Designing a minibinder for the biphenyl 2,3-dioxygenase beta subunit

The surface to be covered on our target, the biphenyl 2,3-dioxygenase beta subunit, spans strands, helices and loops. It is rich in arginines, with aromatic, aliphatic and acidic side chains among them. The binder has 70 residues and lays two helices across it.

Target sequence: MTKDQLLALDAKGKHVDIETFFSIQQYINKEAYLLNNEKLDEWYNSLEEDLIYWAPLRENILRRNRTPEITTFRVPLFEESKDSIAMRLRRNDSGMCWTEDPPTRQVTAISNLEVFHTDKVDEFEVHTVFTLYRSRFERDDSTLMGRRKDIWRKVGNDYRLSGRLILLQQSTLLTKNLNVFM

Starting binder: HEEIRRILKELYKIFNALRDIQEDIEFAINKNYGTDGEIVRRLYSQLDAVESLMEQVIQLRLEYQRRLNQ

Every structure here, and every verdict on binding, is computed rather than measured. All mutations are in the binder, and each variant is compared with the reference, the best design so far.

Q: Binder Thr35, in the loop, has no lasting target contact, while Arg61, in the second helix, rests on the target's Leu57 and hydrogen-bonds to its Pro76 backbone. With Thr35Lys/Arg61Met, is binding tightened or loosened?

A: Loosened, the prediction says, so the start remains the reference. Lys35 finds no regular partner, Met61 lies against target Val75, and the binder sits differently. Methionine cannot replace arginine's hydrogen bond, which may explain the shift.

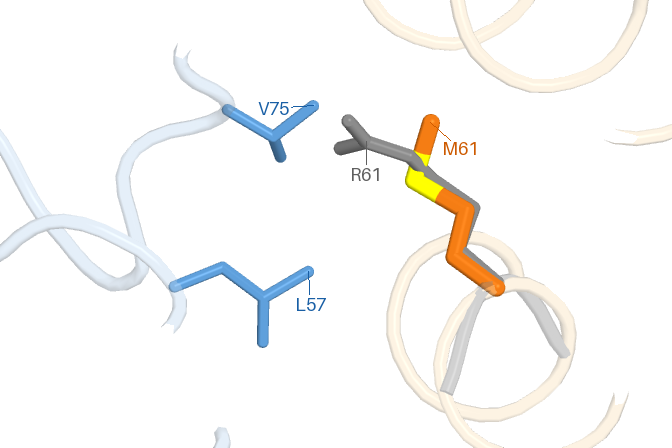
Arg61Met near target Leu57 and Val75, with the old binder overlaid on the new pose, the old side chain gray, the new orange and target residues blue. Each close-up shows one of several predicted models, with close polar atoms joined by dashes; the description keeps to bonds found in a majority of the models.

Q: In the binder's first helix, Glu23 forms salt bridges with target Arg88 and Arg91, and Phe27 touches target Asn92 and Trp98. Does the Glu23Gln/Phe27Tyr variant still hold on as well as before?

A: No, it is predicted to hold on far less well. It cannot be placed reliably on the target, so no new contacts tell us which mutation is responsible.

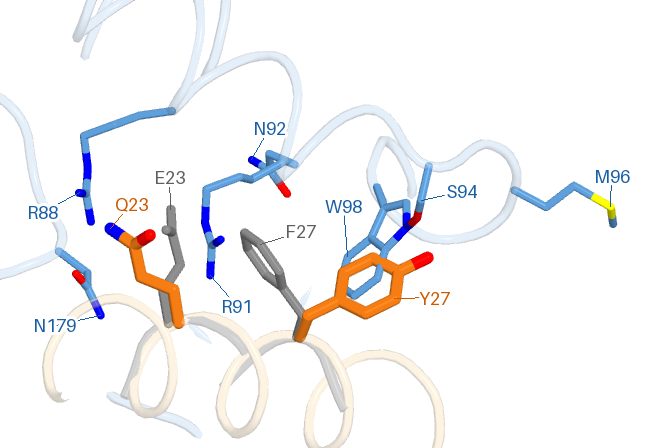
Glu23Gln/Phe27Tyr overlaid on the reference pose, near target Arg88, Arg91, Asn92 and Trp98.

Q: Phe27Tyr/Arg61Met alters the ring beside target Trp98 and the arginine bonded to the target's Pro76 backbone. Is predicted binding up, down or flat?

A: Down. The binder's placement is uncertain. The added hydroxyl may fit poorly, or the missing hydrogen bond may matter.

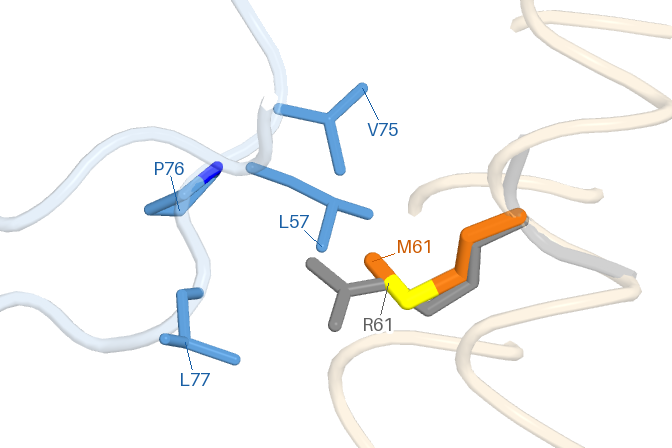
Arg61Met overlaid on the reference pose, near target Leu57 and Pro76.

Q: Binder Gln65 lies against target Thr72 and Val75, a turn beyond Arg61 and its bond to target Pro76. How does predicted affinity change with Arg61Glu/Gln65Phe?

A: It falls steeply, and no dependable complex emerges. Glutamate cannot donate a hydrogen bond to a backbone carbonyl, a plausible cost, though the bulky phenylalanine may also contribute.

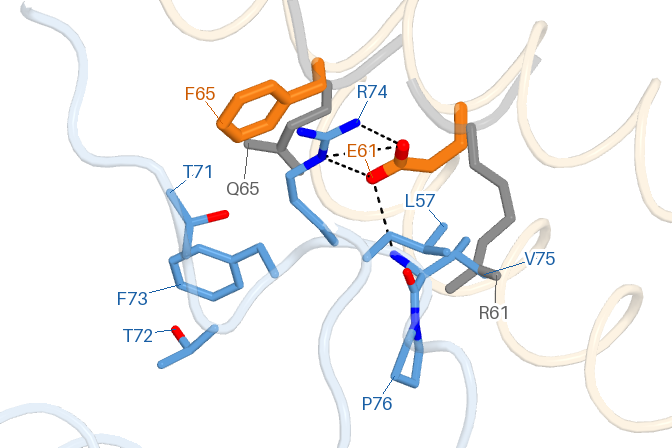
Arg61Glu/Gln65Phe with target Leu57, Thr72, Val75 and Pro76.

Q: Binder Tyr33, in the loop, touches target Pro103 and hydrogen-bonds to target Glu138, while Phe27 meets target Asn92 and Trp98. Does Phe27Tyr/Tyr33Asp tighten or loosen binding?

A: It loosens modelled binding, leaving the new contacts unclear. Aspartate removes a ring and could repel target Glu138, but Phe27Tyr is also suspect, having appeared only in weaker predictions.

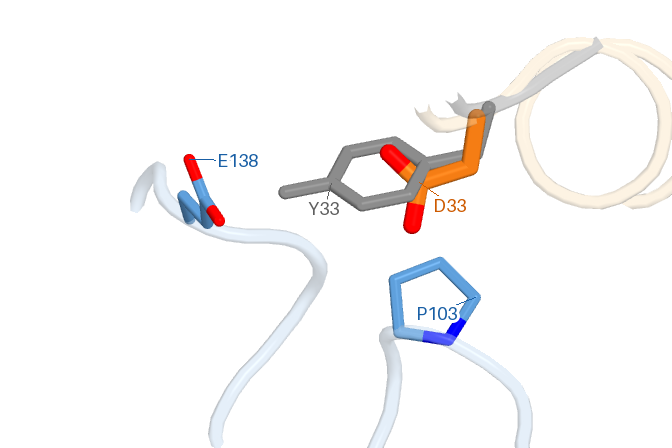
Tyr33Asp overlaid on the reference pose, near target Pro103 and Glu138.

Q: Binder Arg5 has no consistent target partner, whereas Arg61 reaches target Leu57 and Pro76. Does Arg5Tyr/Arg61Ser hold on as well as the reference?

A: No, its expected hold is much weaker, and its position is unresolved. Methionine, glutamate and serine have all accompanied losses, suggesting that arginine's reach and hydrogen bonding matter at 61, although no variant changes it alone.

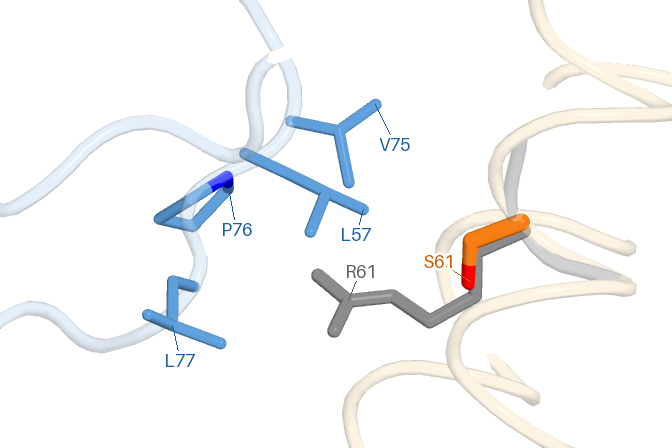
Arg61Ser overlaid on the reference pose, near target Leu57 and Pro76.

Q: Binder Leu8 grazes target Val75, and Asn69 hydrogen-bonds to target Thr71. Up, down or flat: predicted binding after Leu8Phe/Asn69Ala?

A: Sharply down, with no trustworthy placement. Crowding by phenylalanine is conceivable, but these peripheral contacts do not explain so large a drop.

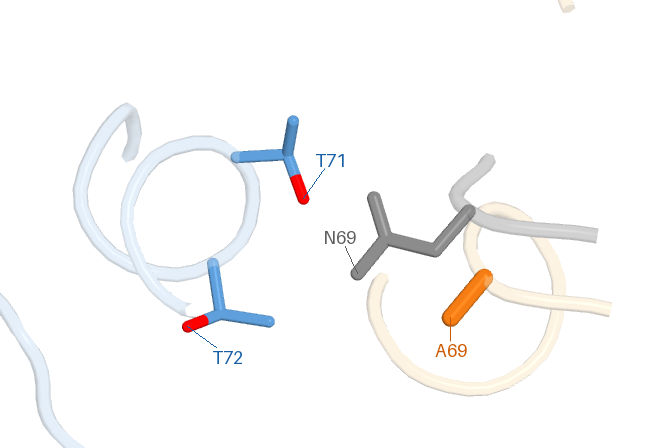
Asn69Ala overlaid on the reference pose, near target Thr71 and Thr72.

Q: Binder Glu23 pairs with target Arg88 and Arg91, and Tyr44, in the second helix, leans on target Phe137 and Arg139. What happens to predicted affinity with Glu23Gln/Tyr44Gln?

A: It rises, and this variant becomes the reference. Gln23 hydrogen-bonds to the side chain and backbone of target Arg88 and rests against target Arg91 and Asn179. Gln44 keeps the contact with target Arg139. An amide both donates and accepts hydrogen bonds, which may compensate for the lost salt bridges. Yet Glu23Gln fares badly alongside Phe27Tyr, so the credit belongs to the pair.

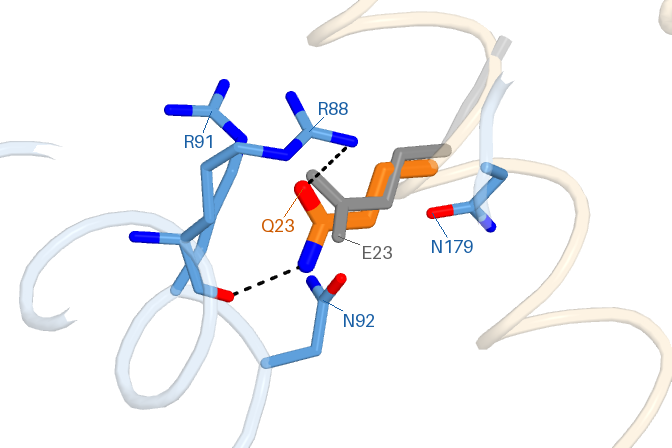
Glu23Gln with target Arg88, Arg91, Asn92 and Asn179.

Q: Binder Phe15, in the first helix, nestles against target Leu77 and Leu178. Tyr33 now touches target Pro103 and Phe137, bonding to the latter's backbone. With Phe15Ile/Tyr33Met, is binding tightened or loosened?

A: Greatly loosened, by the look of the prediction. Ile15 only brushes target Leu178, and Met33 retains target Phe137 without the hydrogen bond. The rings probably fill space that their replacements cannot, hydrophobic though these are.

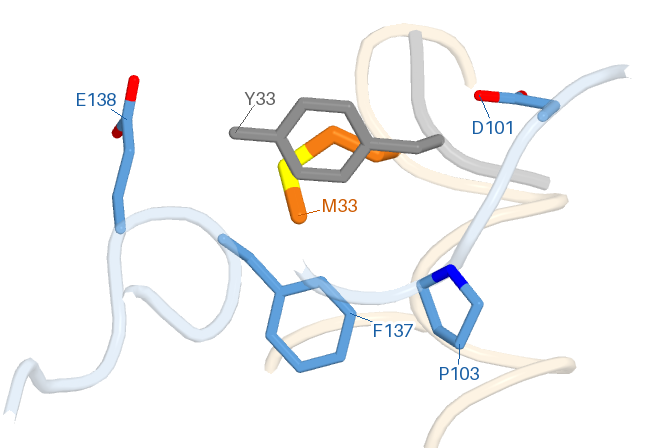
Tyr33Met with target Pro103, Phe137 and Glu138.

Q: Binder Glu10 makes no persistent target contact. Asn30, late in the first helix, touches target Pro103 and hydrogen-bonds to target Thr104. Does Glu10Ala/Asn30Arg hold on as well as before?

A: Yes, it is predicted to hold even better, and both mutations join the reference. Arg30 forms a salt bridge with target Glu38 and lies along target Trp98, Pro103 and Phe137. A long side chain with a charged tip seems to suit this patch, though a contribution from Ala10 cannot be excluded.

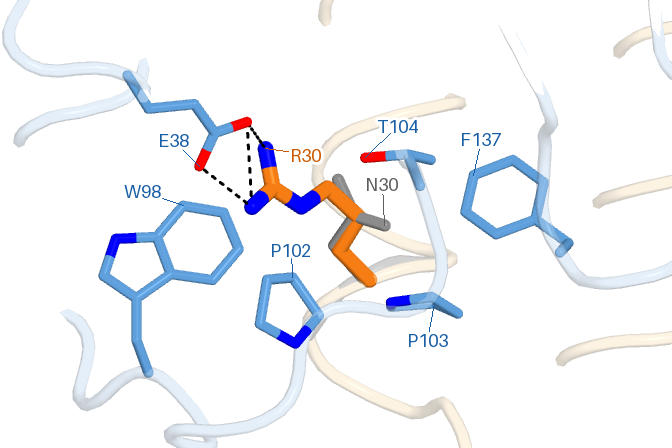
Asn30Arg with target Glu38, Trp98, Pro103 and Phe137.

Q: In the binder's second helix, Glu51 pairs with target Arg136 and contacts target Thr175 and Lys176, while Gln65 now touches target Phe73. Is computed binding up, down or flat after Glu51Trp/Gln65Phe?

A: Far down, and the complex has no reliable arrangement. Trading a salt bridge for a bulky ring is a likely cost, but Gln65Phe also features in an earlier large loss.

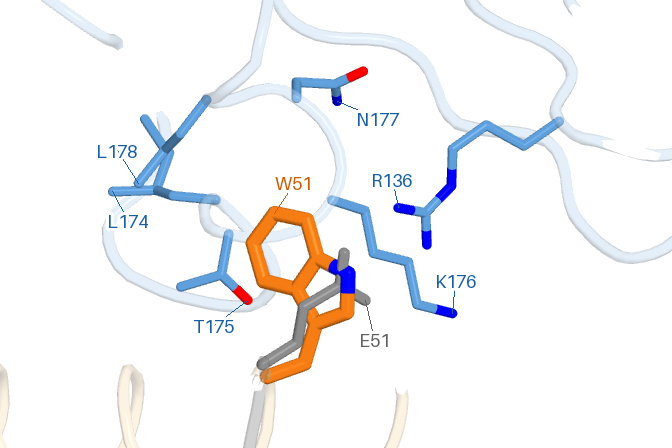
Glu51Trp overlaid on the reference pose, near target Arg136, Thr175 and Lys176.

Q: Binder Arg19 touches target Phe78 and pairs with target Glu80, despite lying near the like charge of target Arg88. Gln23 hydrogen-bonds to target Arg88 and Asn92. How does predicted affinity respond to Arg19His/Gln23Thr?

A: It drops greatly. The new contacts cannot be established, but both replacements may be too short to sustain this polar network.

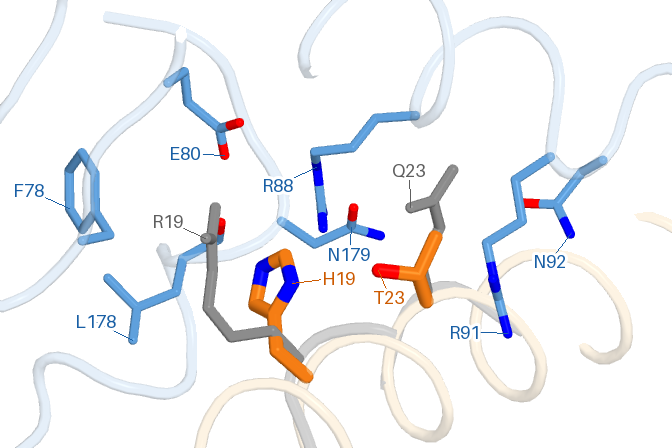
Arg19His/Gln23Thr overlaid on the reference pose, near target Phe78, Glu80, Arg88 and Asn92.

Q: Binder Glu26 forms salt bridges with target Arg134 and Arg136 and hydrogen-bonds to target Asn179. Leu47, on the other helix, skims target Arg136 and Phe137. Does Glu26Val/Leu47Gln tighten or loosen binding?

A: The prediction is looser binding. Val26 hardly reaches target Arg134 and Asn179. Gln47 gains a hydrogen bond to target Arg139, apparently too little to repay the lost charge pairing.

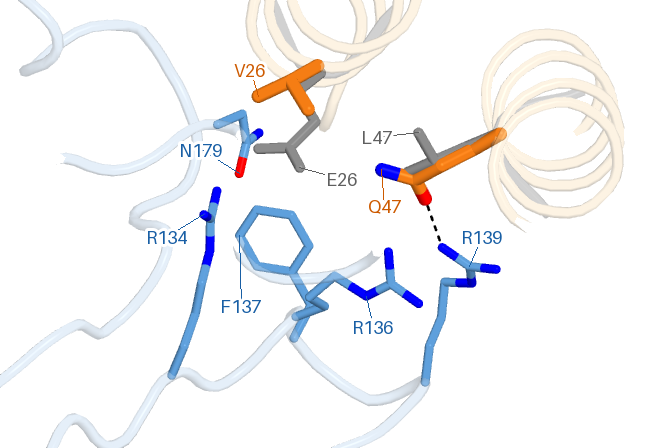
Glu26Val/Leu47Gln with target Arg134, Arg136, Arg139 and Asn179.

Q: Binder Glu26 and Glu51 both pair with target Arg136. Does Glu26Ser/Glu51Tyr keep the reference's grip?

A: No, its modelled grip is far weaker. The binder repositions, with Ser26 bonding to the target's Pro76 backbone and Tyr51 against target Pro76 and Glu79. The acids probably help hold the helices in register.

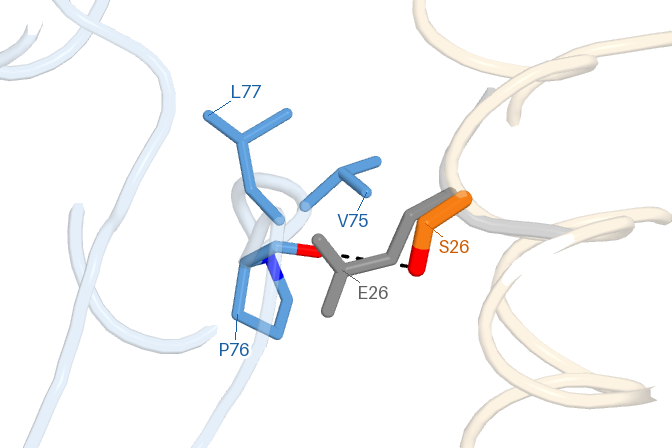
Glu26Ser near target Val75, Pro76 and Leu77, with the old binder overlaid on the new pose.

Q: Binder Asp20 pairs with target Arg88 and Arg91, and Phe27 now rests on target Asn92, Met96 and Trp98. Up, down or flat: predicted binding after Asp20Arg/Phe27Val?

A: Down, so the reference stands. Arg20 still contacts target Arg91, but the salt bridges are gone, and Val27 reaches only target Asn92. Charge reversal and lost aromatic packing could each contribute.

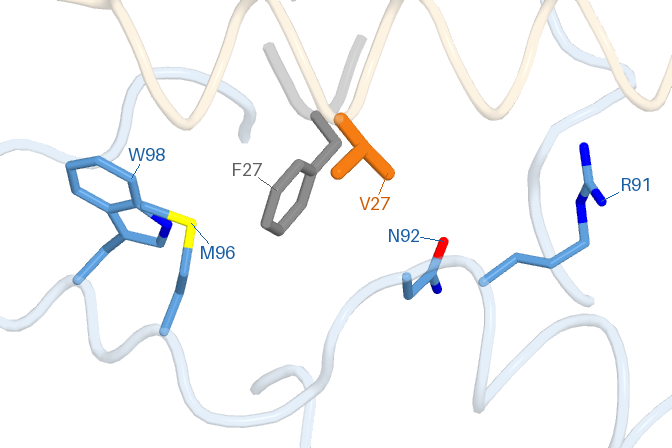
Phe27Val with target Arg91, Asn92, Met96 and Trp98.

The best design overall carries Glu10Ala/Glu23Gln/Asn30Arg/Tyr44Gln. It is predicted to bind far better than the start, with a confidently modelled interface.

Final binder: HEEIRRILKALYKIFNALRDIQQDIEFAIRKNYGTDGEIVRRLQSQLDAVESLMEQVIQLRLEYQRRLNQ

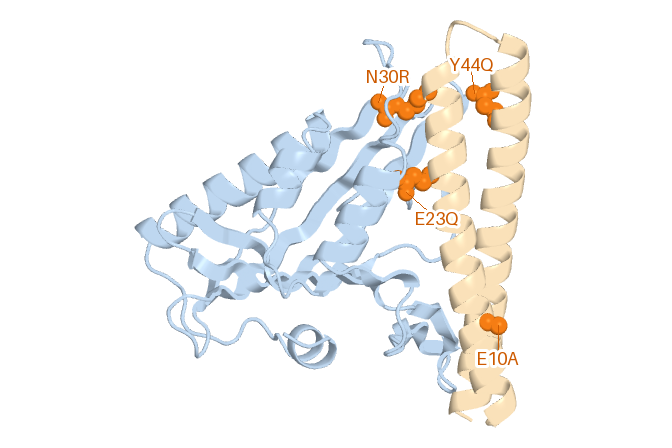
The final complex, with the target pale blue, the binder pale orange and side chains that differ from the start as orange spheres.

What does this target want? Mutations come in pairs here, so each position's role is an inference. The predictions favor acids at binder positions 20, 26 and 51, facing target Arg88, Arg91, Arg134 and Arg136. They favor arginines at 19 and 30, reaching target Glu80 and Glu38, and at 61, bonding to the target backbone. Binder Phe15, Phe27 and Tyr33 supply aromatic packing, and glutamines at 23 and 44 do well together. The predictions argue against removing or reversing the acids at 20, 26 and 51, shortening the arginines, replacing the rings at 15, 27 and 33 (even with tyrosine at 27), or adding bulky aromatics at 8, 51 and 65.